The surface in question was a broad patch of short helices and loops, where hydrophobic and aromatic side chains lay among charged ones. It belonged to a DNA-cytosine methyltransferase from the Haloferacales, possibly just one domain of the protein, and it was covered by a helical minibinder of 84 residues. Every structure and every verdict on binding below came from computation, not from experiment.

The target sequence: MALMESHREYAVDELAELAAPDQKEIRVLDVFSGPGGVGYALRELFTAPHVDGWFCGVDETDYSERYPGDFRQMDACDLTLDALGLDKPVDLVWLSPPCQAYARPSHVHYDDPKAVFPTFEDLGVRDLTSLGREYVIENVVGCDDLRDPVALNGVAFGERYVYRRLFETSFDLPEWSVRAGPDQETVPMDSVGEKAYARVKGTHFATEWDKTEIRAAIPGKYVAYVLSHCPTLPAIEVPGGNVEYRKRGAGGGNAHLGSFGGGV

The starting binder: NQAEIFREATLQAYNFYYDVLAAEDEEYEPDEEQLKEFVSFLARLNEKNRASVLATLLALFKKGGIEEKGMKLYKLIIKKLKEA

Backbone model:
């Protein structure tokens, strides 16, 4: 029996046929979406040949001309499955609520930023998690309304930016271990223009956005890492297999922060 | 085992896409250790899962408008995979 054509070349059209037989309809909501910091990463995830479906941004500000997917302008307090015309929760809801109640700059100007800016409670963030079978909540390092969040930074991905953010997930998200290696030079946001920083951060889609939007744009590598652990998404759903639990803080070993370099 | 390798390989494909995308001003040169690790994952996958990862990477290059740079990396990956 001849089991295989050895040394098969993976031509582009041949790969599409091999990869696409088990398409799944996947639905994702991006709530508090802004112009699409997370939305552009979702667009990339939906390019996989085995994925079918949609993603939709939701924000009280009208970003419909800029957001890279479907978009609904809505106040979060009005956001329900019925309002979206959905008969069941989506596969994933991503929530990136405003950070002003928690961010360090707010504490420079206000004694109690939570009295001035909306908190998770004010916005109903916890109720909004039920819009999805799985959820992600993203916020700044100072956000104390997150439950057992995982911090990501660019250095852990071999990048030249720090840009720390916290992620609470309904699914297991391992802490990212930093490999030991040579010291990695970083590019501080204040040392370059926003356009250059957007490129360093890998958020090329945001180079023409305003300063606040550029600073808020989540690196695609962060989104890819977080969602690769999401059990309802095709990027991590393995044909014939189950997602295995991973322990937080798994460390040890003689790992090096190798010669990994982020592009600039 | 296939499940874990598939997840890791898929994540690395997205990371390669973002690296090529970020290298707008210069010809992209992949990190050798990163490339070796990716090829190792690809070699350990069955044919269907390997094809899925590679097809995802190519689809990303097309969607991101970076096919020319991306195809140089793709050809290098295939060359290394044949050597593995």
């Amino acid at each position: 029996m001849a089991l295989m054509e050895s040394h098969r070349e993976y031509a582009v059209d041949e790969l599409a046929e091999l990869a696409a037989p088990d398409q799944k309809e996947i639905r994702v909501l991006d709530v508090f979406s802004g112009p699409g910091g997370v939305g552009y990463a979702l667009r990339e995830l939906f390019t996989a040949p085995h994925v079918d479906g949609w993603f939709c941004g939701v924000d009280e500000t009208d970003y419909s001309e800029r957001y890279p997917g479907d978009f609904r302008q809505m106040d979060a307090c009005d956001l329900t499955l019925d309002a979206l015309g959905l008969d069941k929760p989506v596969d994933l809801v991503w929530l990136s609520p405003p950070c002003q109640a928690y961010a360090r700059p707010s504490h420079v100007h206000y004694d109690d930023p939570k009295a001035v800016f909306p908190t998770f409670e004010d916005l109903g963030v916890r109720d909004l998690t039920s819009l999805g079978r799985e959820y992600v909540i993203e916020n700044v390092v100072g956000c104390d309304d997150l439950r057992d969040p995982v911090a990501l930074n660019g250095v852990a991905f071999g990048e030249r930016y720090v840009y720390r953010r916290l992620f609470e997930t309904s699914f297991d998200l391992p802490e990212w271990s930093v490999r030991a290696g040579p010291d990695q030079e970083t590019v501080p946001m204040d040392s370059v223009g926003e356009k250059a920083y957007a490129r360093v951060k890998g958020t090329h889609f945001a180079t023409e956005w305003d300063k606040t939007e550029i600073r808020a744009a989540i690196p695609g590598k962060y989104v890819a890492y977080v969602l690769s652990h999401c059990p309802t998404l095709p990027a991590i759903e393995v044909p014939g297999g189950n997602v295995e639990y991973r322990k937080r803080g798994a460390g040890g070993g003689n790992a090096h922060l190798g010669s990994f370099g982020g592009g600039v | 085992n296939q499940a874990e390798i598939f997840r890791e390989a898929t994540l690395q494909a997205y990371n390669f896409y973002y690296d090529v995308l970020a290298a707008e001003d210069e010809e992209y040169e992949p990190d050798e250790e990163q490339l070796k690790e990716f090829v190792s994952f690809l070699a350990r996958l069955n044919e269907k899962n390997r094809a899925s990862v590679l097809a995802t990477l190519l689809a990303l290059f097309k969607k991101g408008g970076i096919e020319e740079k991306g195809m140089k990396l793709y050809k290098l990956i295939i060359k290394k995979l044949k050597e593995a």

In the starting model, the binder's first helix ran across the target from Val238 past Tyr225 and Lys221 to His204. Its third helix lay against target Leu15, Leu18 and the stretch from Arg43 to Pro49, while its fourth reached Glu9 and Tyr10. A script chose the mutations, and each trial was built on and compared with the baseline, the best design up to that point.

Trial 1 changed binder Thr10 to Glu and Asp31 to Thr, and the pair was predicted to impair binding. Thr10, in the first helix, had rested against target Ala235, whereas Asp31 sat in a loop with no steady contact. The variant could not be placed reliably on the target. A longer, charged side chain may have been a poor neighbor for a small alanine, but the two mutations were never tested separately.

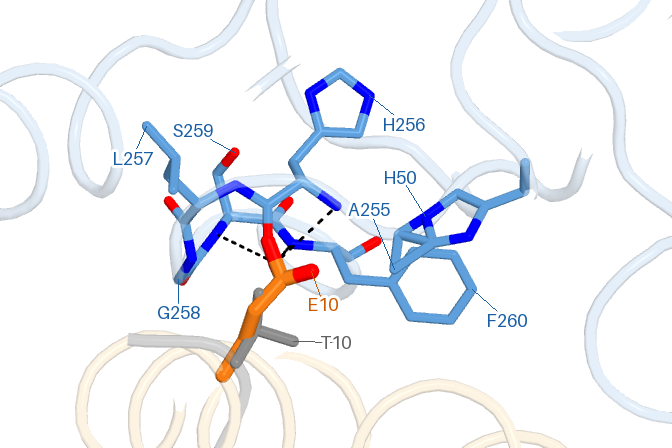
Thr10 to Glu near target His50 and Ala255 through Phe260, with the old side chain in gray, the new one in orange and target residues in blue. The close-ups each come from a single predicted structure, whose polar contacts are dashed; some don't hold up in repeat predictions, and the text doesn't count them.

In trial 2, binder Leu11 to Glu was predicted to bind more weakly. The leucine had nestled from the first helix against target Ala224, Tyr225 and Ser228, and with glutamate no dependable complex emerged. Burying a carboxylate means stripping away its water, and this uncharged patch probably offered little in return.

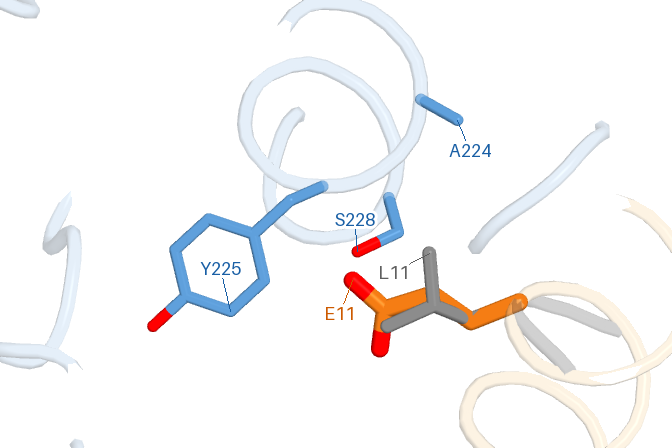
Leu11 to Glu, overlaid on the earlier pose, with target Ala224, Tyr225 and Ser228.

Trial 3, binder Leu60 to His, ranked lower. From the third helix, the leucine had leaned on target Glu44 and Thr47, and its replacement left the binding position uncertain. Even polar residues have carbon atoms to offer, and a leucine may have fitted against those better than a flat, polar ring could.

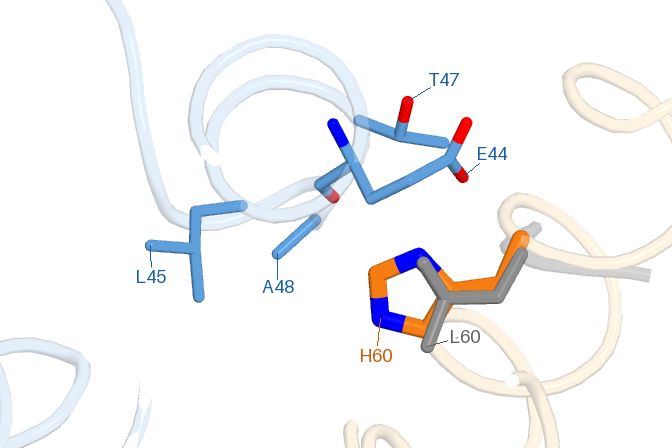
Leu60 to His beside target Glu44, Leu45, Thr47 and Ala48.

Binder Glu4 to Pro, in trial 4, left the ranking about where it was, and the baseline stayed. The glutamate had made no lasting contact, and the proline only grazed target Val243. The binder shifted, losing the salt bridge from its Glu47 to target Arg8 and the contacts of its Leu54 and Tyr74 with target Tyr10. Proline is usually tolerated in the first turn of a helix, which may be why it cost so little here.

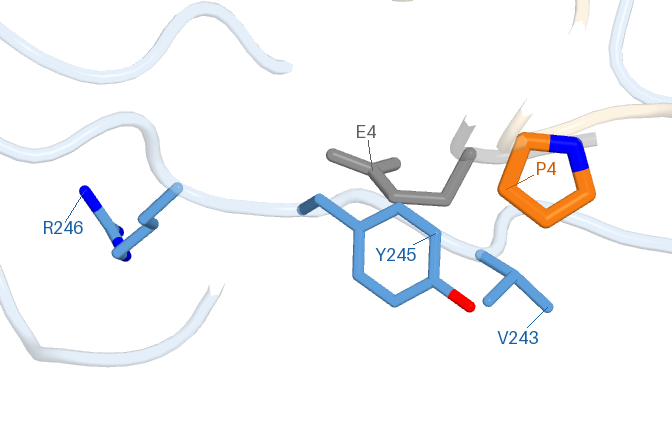
Glu4 to Pro near target Val243, Tyr245 and Arg246.

Trial 5 replaced binder Tyr18 with Met and was inferior by the score. The tyrosine, in the first helix, had covered target Gly220 and Lys221, while the methionine variant found no convincing placement. Glycine leaves the backbone open for a flat ring to lie on, and a narrow, flexible side chain probably made a poorer cover.

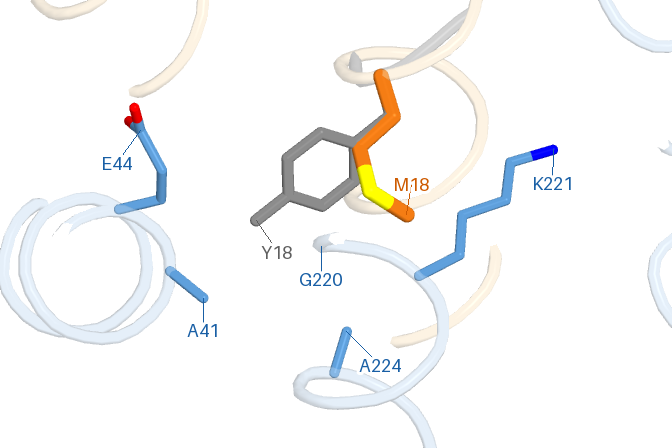
Tyr18 to Met, overlaid on the earlier pose, with target Ala41, Glu44, Gly220, Lys221 and Ala224.

With binder Arg7 to Leu, trial 6 was predicted to bind worse. The arginine had stretched from the first helix to target Ser228 and Ile236, and without it the modelled complex became unreliable. Leucine might suit an isoleucine neighbor, but it is shorter than arginine and its side chain cannot form hydrogen bonds. Either shortfall could have mattered.

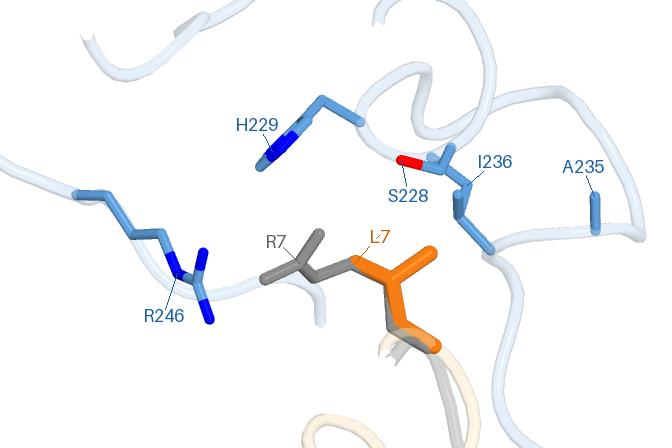
Arg7 to Leu, overlaid on the earlier pose, with target Ser228, His229, Ala235, Ile236 and Arg246.

Trial 7, binder Glu37 to Ile, made no real difference to predicted binding and was not kept. The binder settled somewhat differently, but neither side chain at this second-helix position held a steady contact with the target. The added hydrophobic surface apparently had nothing to meet.

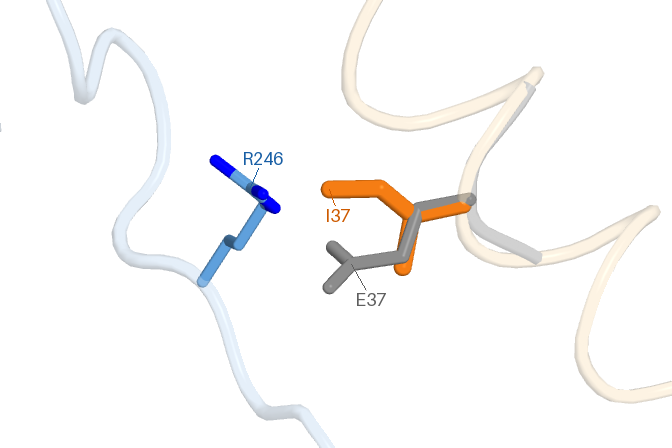
Glu37 to Ile near target Arg246, with the old binder overlaid on the new pose.

In trial 8, binder Glu4 to Gln was predicted to impair binding. This conservative swap left no trustworthy pose, even though the glutamate had no steady partner. The contacts did not explain it, and loss of charge alone was an unlikely cause, since proline had removed the same charge with little effect.

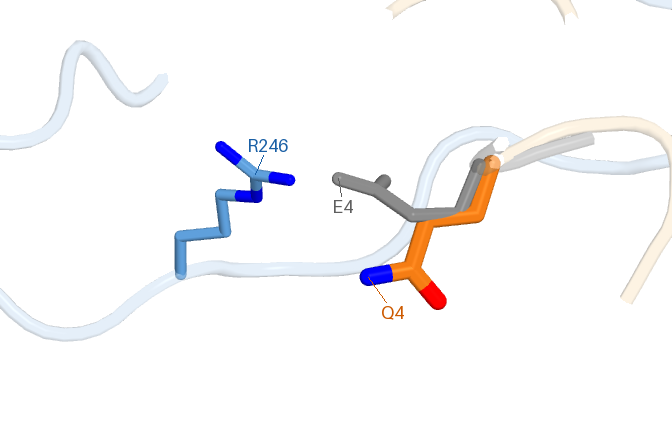
Glu4 to Gln, overlaid on the earlier pose, near target Arg246.

Trial 9 changed binder Ser52 to Ala, which was predicted to improve binding and became the baseline. The serine, in the third helix, had only brushed target Ala19 and His50, whereas the alanine sat properly against Ala19. Alanine favors helices and has no hydroxyl to satisfy, so it plausibly suited this small nonpolar contact. As the binder shifted, its Glu47 and Lys48 lost their salt bridges to target Arg8 and Asp22, and its Tyr74 left target Leu15. Those contacts were evidently not essential to the ranking.

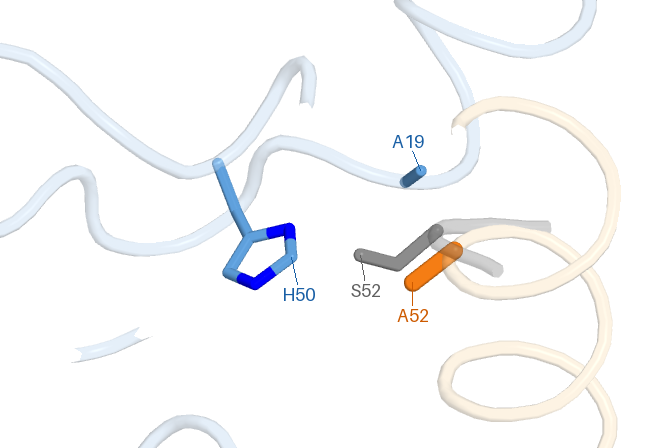
Ser52 to Ala beside target Ala19 and His50.

Trial 10 combined binder Phe6 to Tyr with Asn49 to Val, and it ranked far lower. In the baseline, Phe6 of the first helix was tucked among target His50, Glu237, Val238 and Pro239, and Asn49 of the third lightly touched the last two. The variant had no credible docked position. An extra hydroxyl may have crowded the ring's site, or valine may have sat badly in the helix, but this trial could not separate the two.

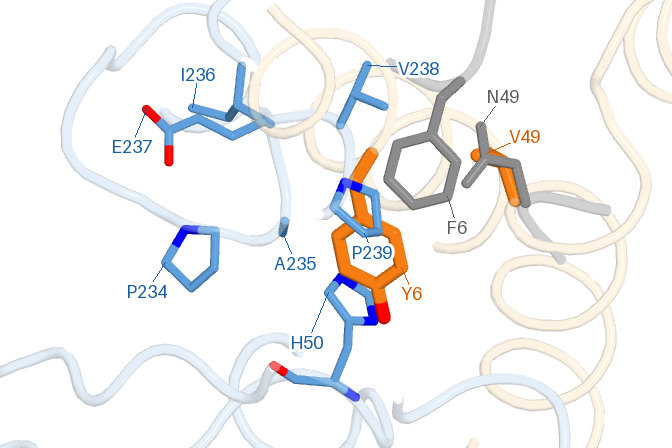
Phe6 to Tyr and Asn49 to Val, overlaid on the earlier pose, with target His50 and Pro234 through Pro239.

In trial 11, binder Asn49 to Ile on its own was predicted to bind much more weakly. The faint contact with target Val238 and Pro239 gave way to a complex that could not be modelled with confidence. Isoleucine, like valine, branches at the carbon next to the backbone, and bulk at that point may have been hard to accommodate.

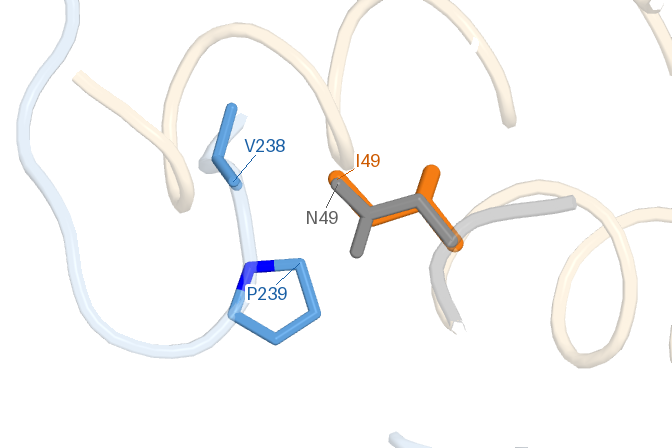
Asn49 to Ile, overlaid on the earlier pose, with target Val238 and Pro239.

Binder Asn15 to Phe, in trial 12, was predicted to bind far more tightly and was carried forward. The asparagine, in the first helix, had reached only target Lys221. The phenylalanine kept that contact and added target Phe157, so the gain probably came from a large nonpolar ring meeting both another ring and the lysine's carbon chain. The pose also adjusted, bringing binder Glu24 against target Arg199 and binder Lys82 against target His7.

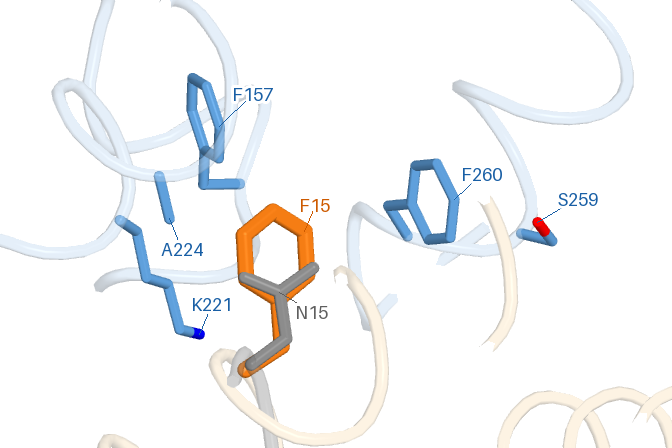
Asn15 to Phe with target Phe157, Lys221, Ala224, Ser259 and Phe260.

Trial 13 paired binder Ala59 to Arg with Ile78 to Gln and was predicted to bind worse. In the third helix, Ala59 had scarcely met target Thr47, while the arginine hydrogen-bonded to that residue's backbone and lay against both it and Pro49. In the fourth helix, Ile78 had rested on target Glu9, but the glutamine merely skimmed Arg8 and Glu9. The binder moved, gaining a hydrogen bond from its Glu47 to target Tyr10 and a salt bridge from its Lys48 to target Asp22, but losing the one between its Glu24 and target Arg199. The new polar contacts did not add up to a gain, and neither mutation could be blamed individually.

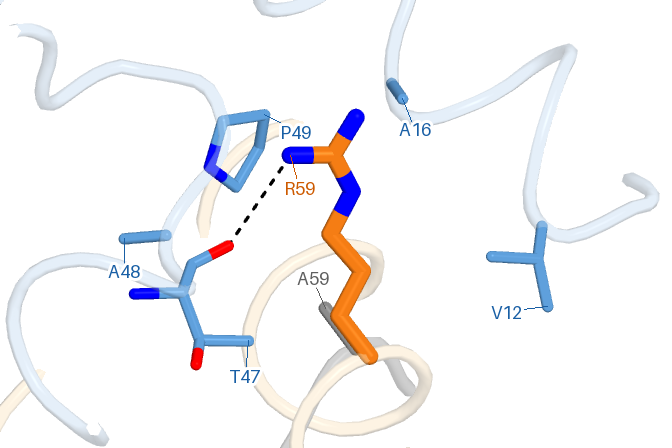
Ala59 to Arg near target Val12, Ala16, Thr47, Ala48 and Pro49.

Trial 14 changed binder Glu8 to Gln and Asn49 to Leu, and the result was superior by the score, so both entered the baseline. Position 8, in the first helix, had no steady contact before or after. Leu49 settled against target Val238, which the asparagine had only grazed. In the shifted pose, binder Arg7 hydrogen-bonded to target Ser228 and left Ile236, binder Ala59 met target Pro49, and binder Lys82 left target His7.

Leucine branches farther from the backbone than valine or isoleucine and is more at home in a helix, which could account for the contrast at position 49. However, it arrived together with Gln8 and in a binder that now carried Phe15, so the credit could not go to leucine alone.

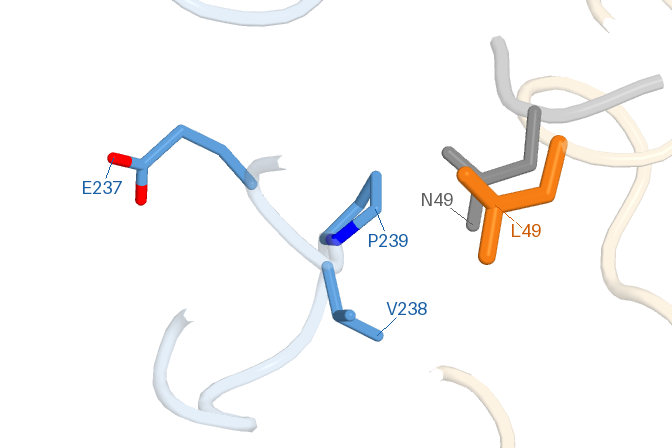
Asn49 to Leu beside target Glu237, Val238 and Pro239.

In trial 15, binder Tyr14 to Leu was predicted to impair binding severely. The tyrosine, in the first helix, had lain against target Glu44 and Leu45 and hydrogen-bonded to their backbone. Leucine, shorter and without a hydroxyl, made only glancing contact with Glu44 and Ala224. The pose changed too, and binder Arg7 lost its hydrogen bonds to target Ser228 and His229, while binder Leu11 came off target Tyr225. This suggested that the tyrosine helped hold the whole helix in position.

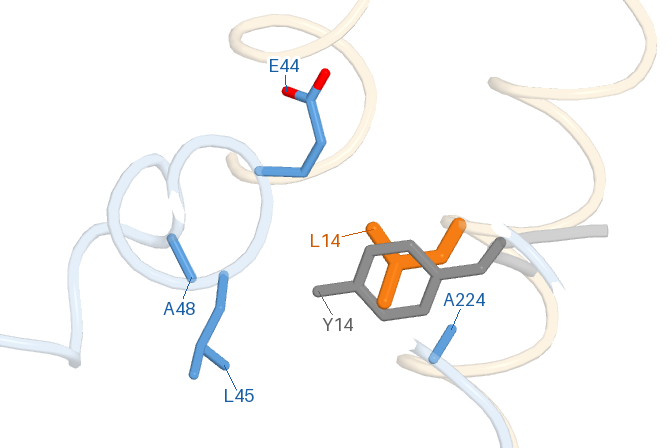
Tyr14 to Leu with target Glu44, Leu45, Ala48 and Ala224.

Trial 16, binder Phe15 to His, was far inferior by the score. The pose shifted, yet histidine still touched target Phe157 and Lys221 and even added a hydrogen bond to the lysine's backbone, so the contacts alone did not account for the drop. Since asparagine had also done much worse than phenylalanine, the site seemed to reward a large nonpolar surface over hydrogen bonding.

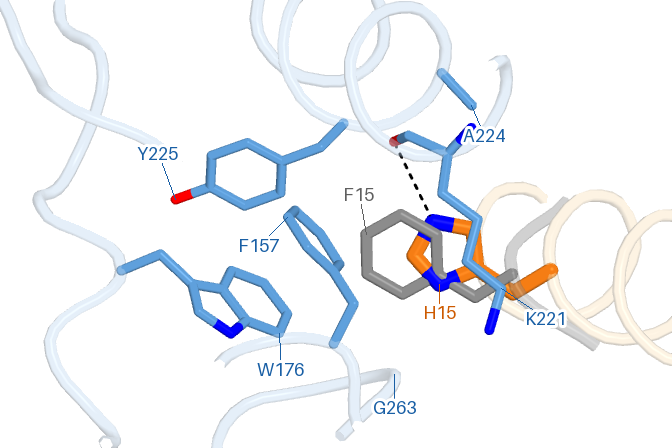
Phe15 to His among target Phe157, Trp176, Lys221, Ala224 and Tyr225.

With binder Lys48 to Leu, trial 17 was predicted to bind far worse. The lysine, in the third helix, had made only passing contact with target Leu18, Ala19, Pro21 and Pro239, yet the variant had no reliable pose. Such light contacts did not explain so large a loss, though a positive charge may have been useful against this acidic target.

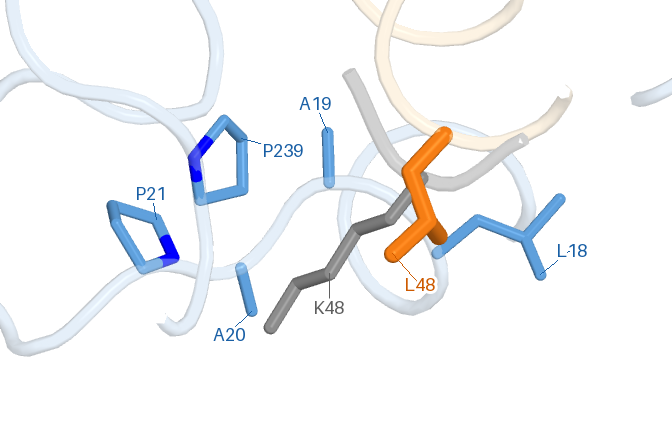
Lys48 to Leu, overlaid on the earlier pose, with target Leu18 through Pro21 and Pro239.

The best design overall was the one from trial 14, carrying Glu8 to Gln, Asn15 to Phe, Asn49 to Leu and Ser52 to Ala. It ranked far higher than the starting binder, and its interface was predicted with confidence.

Its sequence: NQAEIFRQATLQAYFFYYDVLAAEDEEYEPDEEQLKEFVSFLARLNEKLRAAVLATLLALFKKGGIEEKGMKLYKLIIKKLKEA

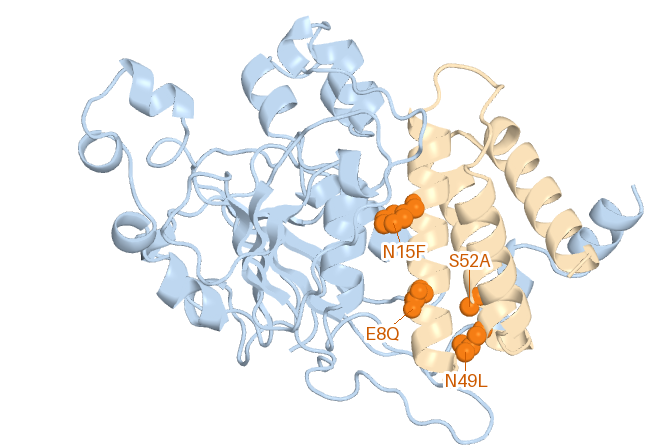
The final complex, with the target in pale blue, the binder in pale orange and the side chains that differ from the start as orange spheres.

The predictions favored a binder anchored by large side chains along its first helix. These were Phe15 against target Phe157 and Lys221, Tyr14 hydrogen-bonded to the backbone of target Glu44 and Leu45, Tyr18 over target Gly220 and Lys221, and Leu11 against target Ala224, Tyr225 and Ser228. Binder Arg7 supplied a long polar reach to target Ser228 and His229. The final model also placed binder Phe6 against target His50 and Ile236, and had salt bridges from binder Asp19 and Glu24 to target Lys221 and Arg199, though none of these was tested alone.

On the third helix, the predictions favored a small alanine at position 52, leucine at 60 against target Glu44 and Thr47, the original lysine at 48 and, more tentatively, leucine at 49 against target Val238. They went against charged or polar replacements at the nonpolar contacts, aliphatic substitutes for Tyr14, Tyr18 or Arg7, and branching next to the backbone at position 49. An added hydrogen bond or salt bridge was no guarantee of a higher rank, and the clearest predicted gain came from setting an aromatic ring against the target's own Phe157.